Scientist: The target is a DUF4279 domain-containing protein from Planococcaceae, possibly just one domain of it. The site spans several strands and neighboring loops, and our binder is a nanobody.

Target sequence: MSSCTNIYCSLNFVSNEVVDLKEFRKDFQLYERLTWVKGDLQFPEYETSTRLESRITIRSEISENNDGESIINAFFEDLLQKKERLLQLKEIYSGEIFFEIIINLESDDSPIVRLQSPHLAFLTELDATLDSYVYDYKERA

Starting nanobody: QVQLQESGGGLVQAGGSLRLSCAASGNLPRFDTMGWYRQAPGKEREFVAAINYRGDTNYADSVKGRFTISRDNAKNTVYLQMNSLKPEDTAVYYCASYDPPYWGQGTQVTVSS

Predicted starting complex, target first:
């Protein structure tokens, strides 16, 4: 009956340059709904609604319960295997990388976000920031 | 889900200033890019200014040097400082978020000669 708290995360690559999305699709499964190239129109009826930057989003699986640690670990381990490619693309496009962790609260759960030492080192090597967002869908407080 | 609320419109004499605000609803995602558009009577809605989460900005040529867009990411609020207003700036001004894509209801700005 009640929904479960779920957790997912994403890597977000942002550049002030026009990027070739094929270079990203070679090695990554893109989350296309949050992926665009600088100059793309956001509102088709307004020719001046151009995107100011390119953004590439890679998203994890979504947890079905309060098991975010497993999802986060798997996501970081997969991306860590592709670290050299991420660094290369960052150099080519002068990219900025930030990670997001999304928590959709559906109950009185107390989810834990835990990063392991190799994943923290990975963030540092990418010169990346980490943002966490909690969306509270609980009806009663 | 998301509601954008403009404020700060009104009547002002030519040469005057107004500051528009656009606040997004509370527990909602960070907006990557937000912007201002305007529509004068009998004209198509046109771009005024935009700002992304990093603070990069773009302006329509007609407002460069007179208008300044800024944002307060902690409050999910974007501002438009409008200086040296001209009668041709008279319009309904709309706030827009790009991601997710929402529009405000608009606020009237009227510049008298």

Colleague: Numbering is sequential along each chain, with no antibody scheme. All structures and outcomes are computed rather than measured, with each substitution's effect inferred from how a model rates the interface.

Initially, the binder's CDR3 and framework aromatics lie against target loops carrying Phe43 and Tyr46. CDR2 meets target Leu52 and Glu53, and Arg30 in CDR1 forms a salt bridge with target Asp131.

Scientist: What happens with T33R in CDR1 and S97Y in CDR3?

Colleague: The pair is predicted to impair binding. Binder Thr33 only grazes target Leu52 and Glu53, as Ser97 does target Phe43. The larger side chains may not fit, but the model cannot place this candidate reliably.

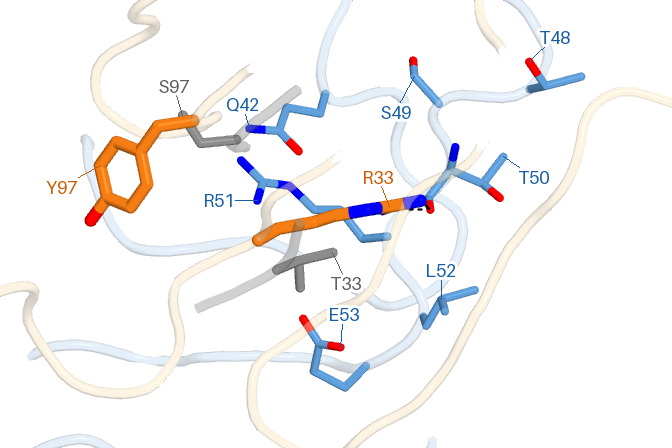
T33R and S97Y near target Gln42, Leu52 and Glu53, with old side chains gray, new ones orange and target residues blue. Here and below, any dashes link polar atoms that lie close in one sampled model; the text follows the consensus of the predictions, so the two can differ.

Scientist: And D32I, in CDR1?

Colleague: The calculation favors it, making it the best design so far. Neither side chain holds a steady target contact, so the effect may be indirect. Elsewhere, binder Asn58 gains a hydrogen bond to target Thr50, and binder Asp99 meets target Leu34.

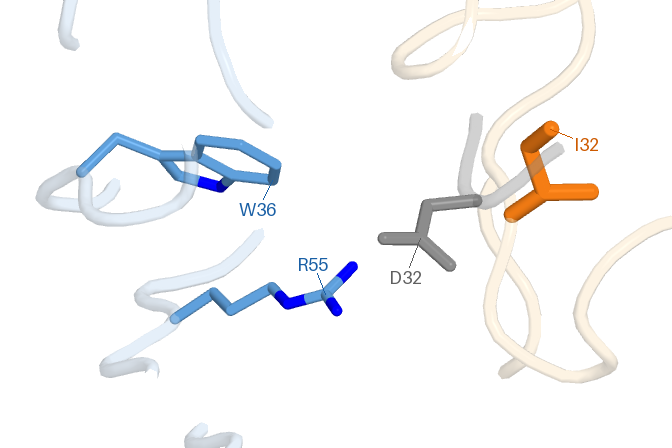
D32I with target Trp36 and Arg55.

Scientist: How about L28I in the same loop?

Colleague: Predicted binding is about unchanged. Both isomers merely brush target Tyr133, and a new salt bridge from binder Arg54 to target Glu96 brings no evident advantage. Leu28 stays.

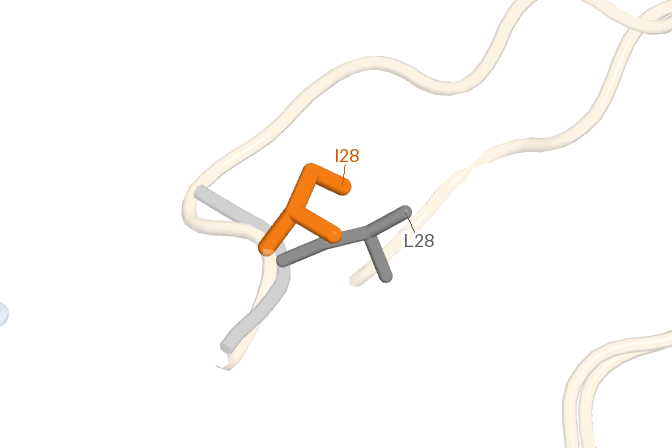
L28I, with no target residue close enough to be drawn.

Scientist: What does N52L do in CDR2?

Colleague: It is less likely to bind, by the model, and has no dependable pose. Binder Asn52 rests against target Leu52 and hydrogen-bonds to target Glu53. Leucine's side chain cannot make that bond, which probably explains the loss.

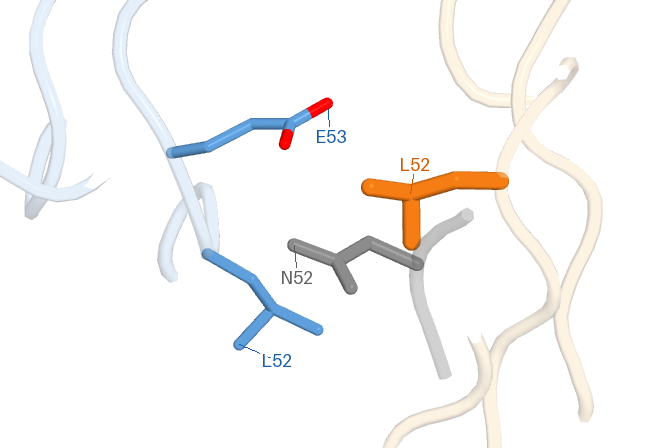
N52L with target Leu52 and Glu53.

Scientist: Suppose we combine R30E, Y53W and D99S, one in each CDR.

Colleague: That candidate ranks lower, and its placement is uncertain. It gives up salt bridges from binder Arg30 to target Asp131 and from binder Asp99 to target Arg51. It also removes the Tyr53 hydroxyl, a likely partner for target Glu96. Any of these could matter.

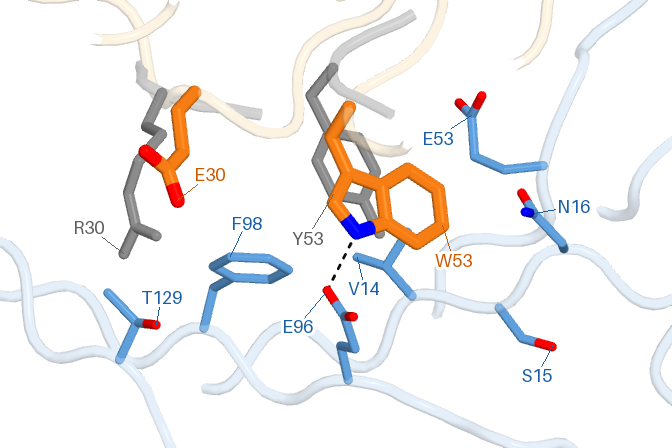
Y53W and R30E with target Val14, Glu96, Phe98 and Thr129.

Scientist: What about Y98L, P100Y and P101L, all in CDR3?

Colleague: Together they are expected to enhance affinity, and all carry forward. Neither proline has a steady target contact. Now binder Tyr100 lies against target Leu34 and hydrogen-bonds to target Arg55, while binder Leu101 meets target Phe43. Binder Leu98 trades the tyrosine's hydrogen bond to target Ser49 for backbone bonds to target Gln42 and Arg51. The loop seems to cover more nonpolar surface, though no single substitution can take the credit.

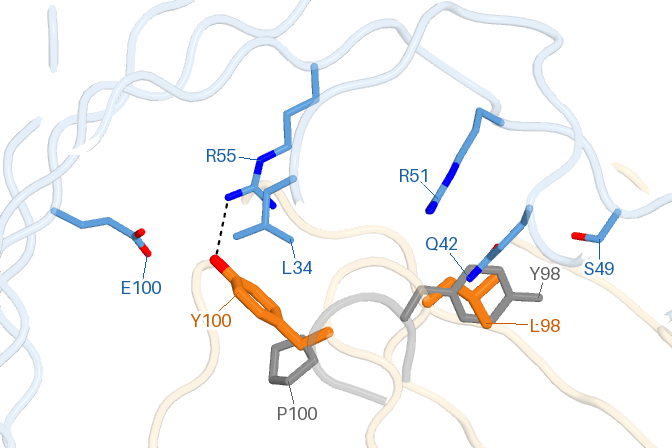
Y98L and P100Y with target Leu34, Gln42, Ser49, Arg51 and Arg55.

Scientist: Then F31T in CDR1 with L98T?

Colleague: The calculation is indifferent, so neither is kept. Binder Phe31 covers target Asn12, Arg55, Phe98 and Glu100. Threonine retains the Phe98 contact and hydrogen-bonds to Arg55, while binder Thr98 bonds to target Gln42. Polar contacts may offset the lost packing.

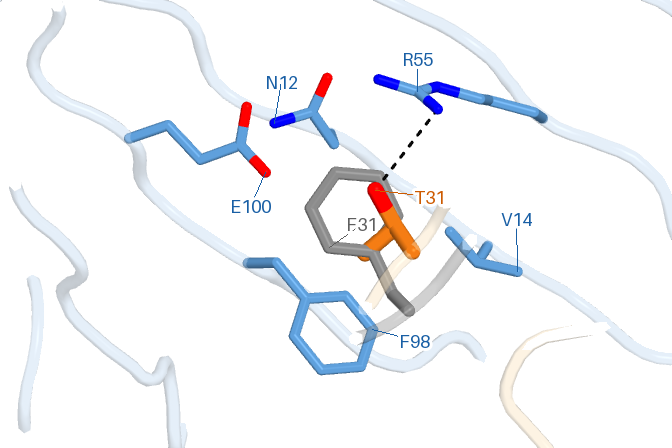
F31T with target Asn12, Arg55, Phe98 and Glu100.

Scientist: How do R30S in CDR1 and I51G in CDR2 fare?

Colleague: They are predicted to improve binding, giving a new best design so far. Binder Ser30 loses arginine's bonds to target Thr129 and Asp131, and only skims target Phe98 and Tyr133. Binder position 51 hardly reaches target Leu52 either way. The contacts don't explain the gain, but that salt bridge appears dispensable.

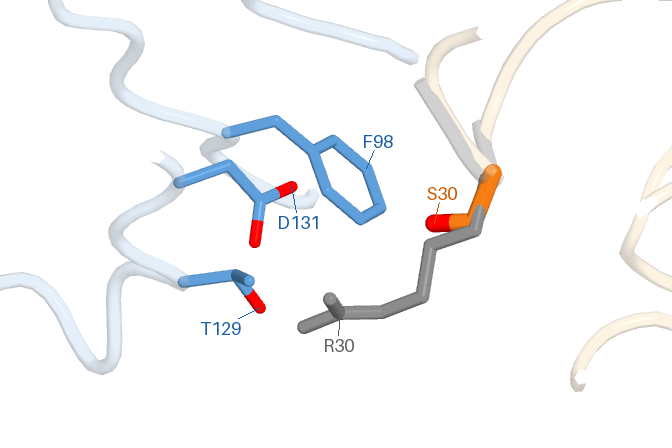
R30S with target Phe98, Thr129 and Asp131.

Scientist: And P29Y, in CDR1?

Colleague: It is expected to reduce affinity. Binder Pro29 sits against target Tyr133, whereas tyrosine reaches target Phe98 and Asp131. The pose shifts, and binder Phe31 loses target Asn12 and Arg55. The compact proline may help seat this loop.

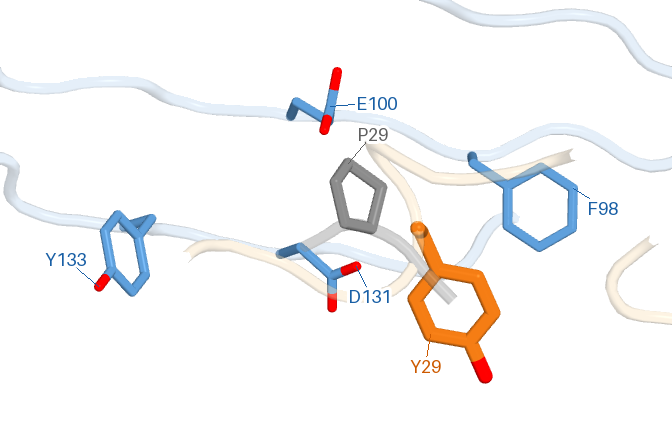
P29Y with target Phe98, Asp131 and Tyr133.

Scientist: What do N27S, F31N and L98D do together?

Colleague: The calculation disfavors them. Binder Ser27 keeps the contacts with target Tyr133 and Tyr135, and binder Asn31 hydrogen-bonds to target Asn12, Arg55 and Glu100. Binder Asp98 pairs with target Arg51 but lies near the like-charged target Glu53. Meanwhile, binder Asp99 and Tyr100 lose target Trp36 and Leu34, respectively. Repulsion and lost packing may outweigh the new bonds.

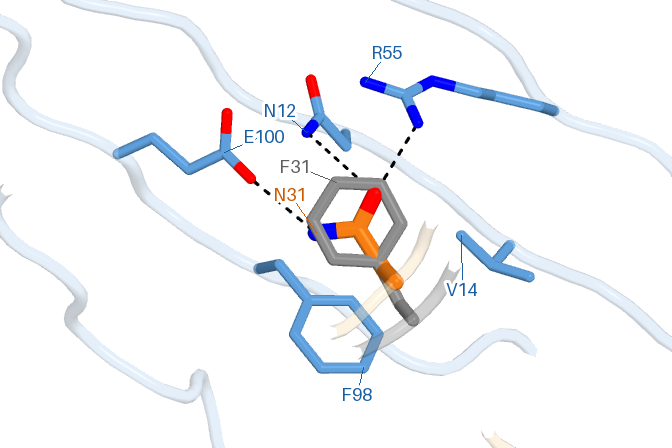
F31N with target Asn12, Arg55, Phe98 and Glu100.

Scientist: What about F31Y alone?

Colleague: It ranks about level. The ring keeps phenylalanine's contacts and adds target Val14, with hydrogen bonds to target Asn12 and Glu100. Those bonds may only repay the cost of taking polar groups out of water. Phe31 stays.

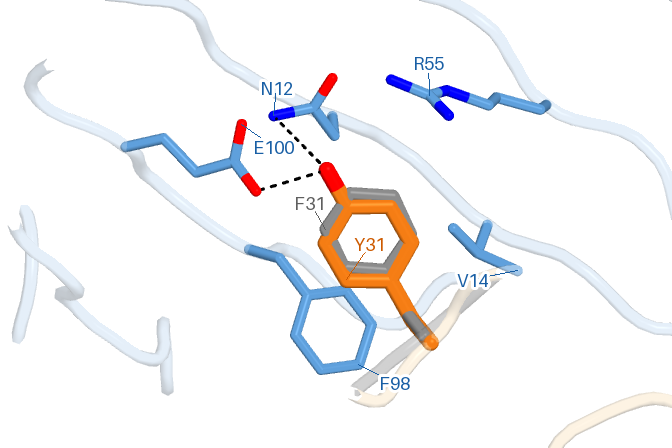
F31Y with target Asn12, Val14 and Glu100.

Scientist: And D56N, in CDR2?

Colleague: Expected affinity hardly moves, so it isn't adopted. Binder Asp56 just brushes target Leu52, and asparagine adds a glancing contact with target Asn16. Charge seems to matter little at this edge.

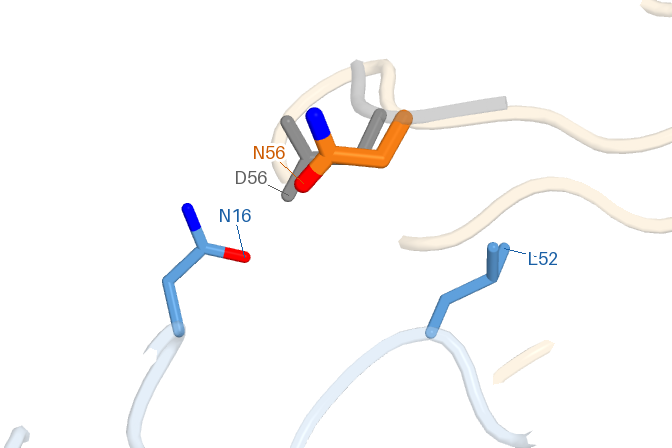
D56N with target Asn16 and Leu52.

Scientist: What does Y53R do in that loop?

Colleague: It is more likely to bind, by the model, and becomes the best design so far. Binder Tyr53 contacts target Val14, Glu96 and Phe98, but arginine keeps only Phe98. Binder Asn52 also settles against target Glu53. A positive charge may suit the acidic surroundings, although no salt bridge from binder Arg53 appears.

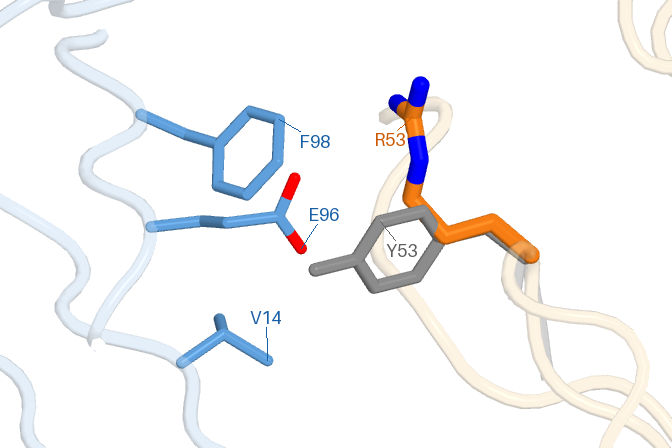
Y53R with target Val14, Glu96 and Phe98.

Scientist: How about T33R, A50M and Y100Q, across the three CDRs?

Colleague: They rank far lower, with no trustworthy pose. Binder Thr33 and Ala50 lightly touch target Leu52, so long replacements might crowd it. Glutamine also removes the binder Tyr100 ring from target Leu34 and Arg55. These effects can't be separated.

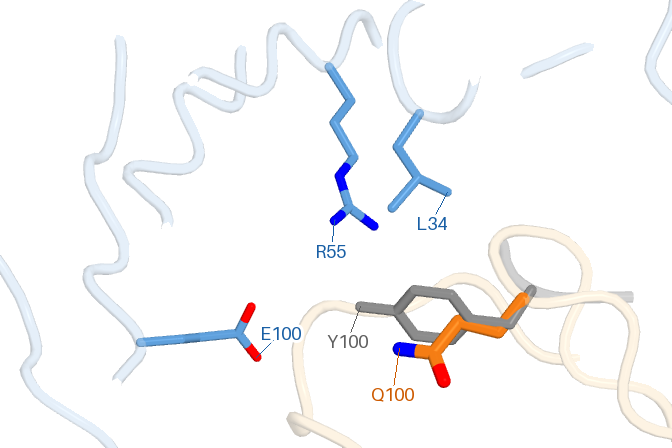
Y100Q laid onto the earlier design's pose, with target Leu34, Arg55 and Glu100.

Scientist: And L28I with R53S and Y100W?

Colleague: That is predicted to impair binding greatly. Binder Ser53 loses target Phe98. Binder Trp100 only grazes target Leu34 and Tyr135, without tyrosine's hydrogen bond to target Arg55. L28I alone is neutral in an earlier design, so suspicion falls on the other two.

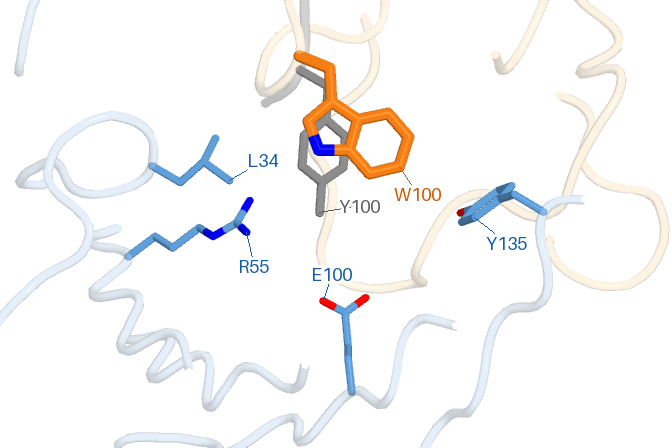
Y100W with target Leu34, Arg55 and Tyr135.

Scientist: What about F31V, T33Q and L98G?

Colleague: The model sees little difference, and they aren't kept. Binder Val31 still meets target Arg55 and Phe98, while binder Gly98 largely lets go of target Gln42 and Phe43. Binder Gln33 gains hydrogen bonds to the backbone of target Thr50 and Leu52, but binder Asn52 loses target Glu53. Gains and losses plausibly cancel.

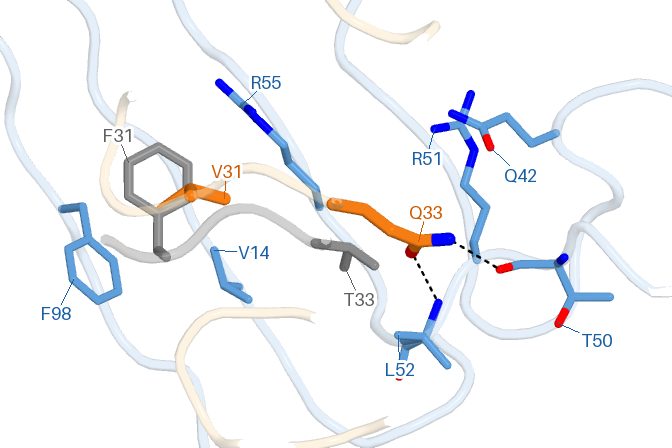
F31V and T33Q with target Thr50, Leu52, Arg55 and Phe98.

Scientist: And D99S, Y100H and L101K in CDR3?

Colleague: The calculation strongly disfavors them and finds no convincing arrangement. Binder Asp99 and Tyr100 both bond to target Arg55 beforehand, and binder Leu101 rests on target Phe43. Removing the acid, shrinking the ring and charging a nonpolar position could each hurt.

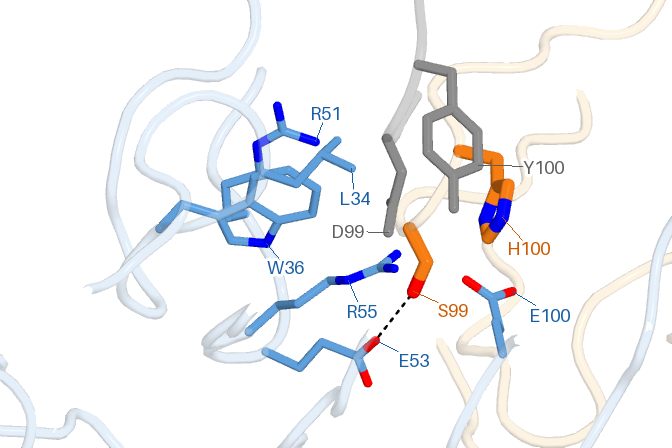
D99S and Y100H with target Leu34, Trp36 and Arg55.

Scientist: Which design comes out best overall?

Colleague: The one carrying R30S, D32I, I51G, Y53R, Y98L, P100Y and P101L. It ranks far higher than the start, with a confidently predicted interface.

Final nanobody: QVQLQESGGGLVQAGGSLRLSCAASGNLPSFITMGWYRQAPGKEREFVAAGNRRGDTNYADSVKGRFTISRDNAKNTVYLQMNSLKPEDTAVYYCASLDYLYWGQGTQVTVSS

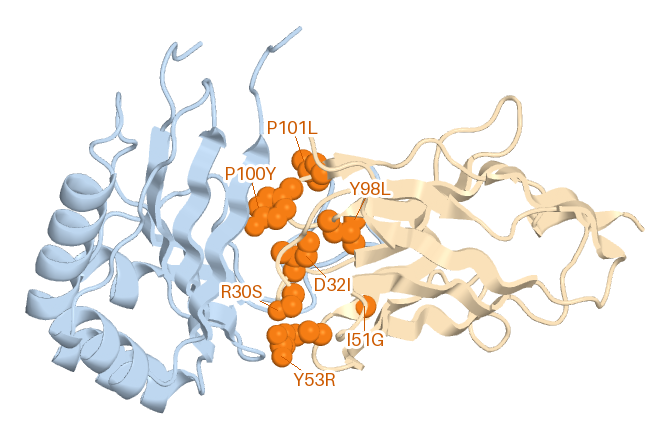
The final complex, with the target pale blue, the binder pale orange and side chains that differ from the start as orange spheres.

Scientist: So what does this target want from a binder?

Colleague: The predictions favor a CDR3 that pairs nonpolar packing with bonds to target Arg55. Binder Asp99 supplies a salt bridge and contacts target Trp36, while binder Tyr100 supplies a hydrogen bond and covers target Leu34. Binder Leu98 and Leu101 join framework Tyr37 and Trp103 around target Phe43.

In CDR2, they favor Asn52 as a hydrogen-bond donor to target Glu53, and Arg53 against target Phe98. In CDR1, they favor Pro29 against target Tyr133 and isoleucine over aspartate at 32. Binder position 31 covers target Arg55 and Phe98 with either phenylalanine or tyrosine, and accepts threonine or valine in combinations. Small residues at binder positions 30 and 51 are favored as a pair.

The calculations argue against leucine at binder position 52 and tyrosine at 29. Arginine at 33, aspartate at 98, and replacing Asp99 or Tyr100 also look risky, though that evidence comes only from combined substitutions. Extra hydrogen bonds alone do not reliably improve predicted binding here.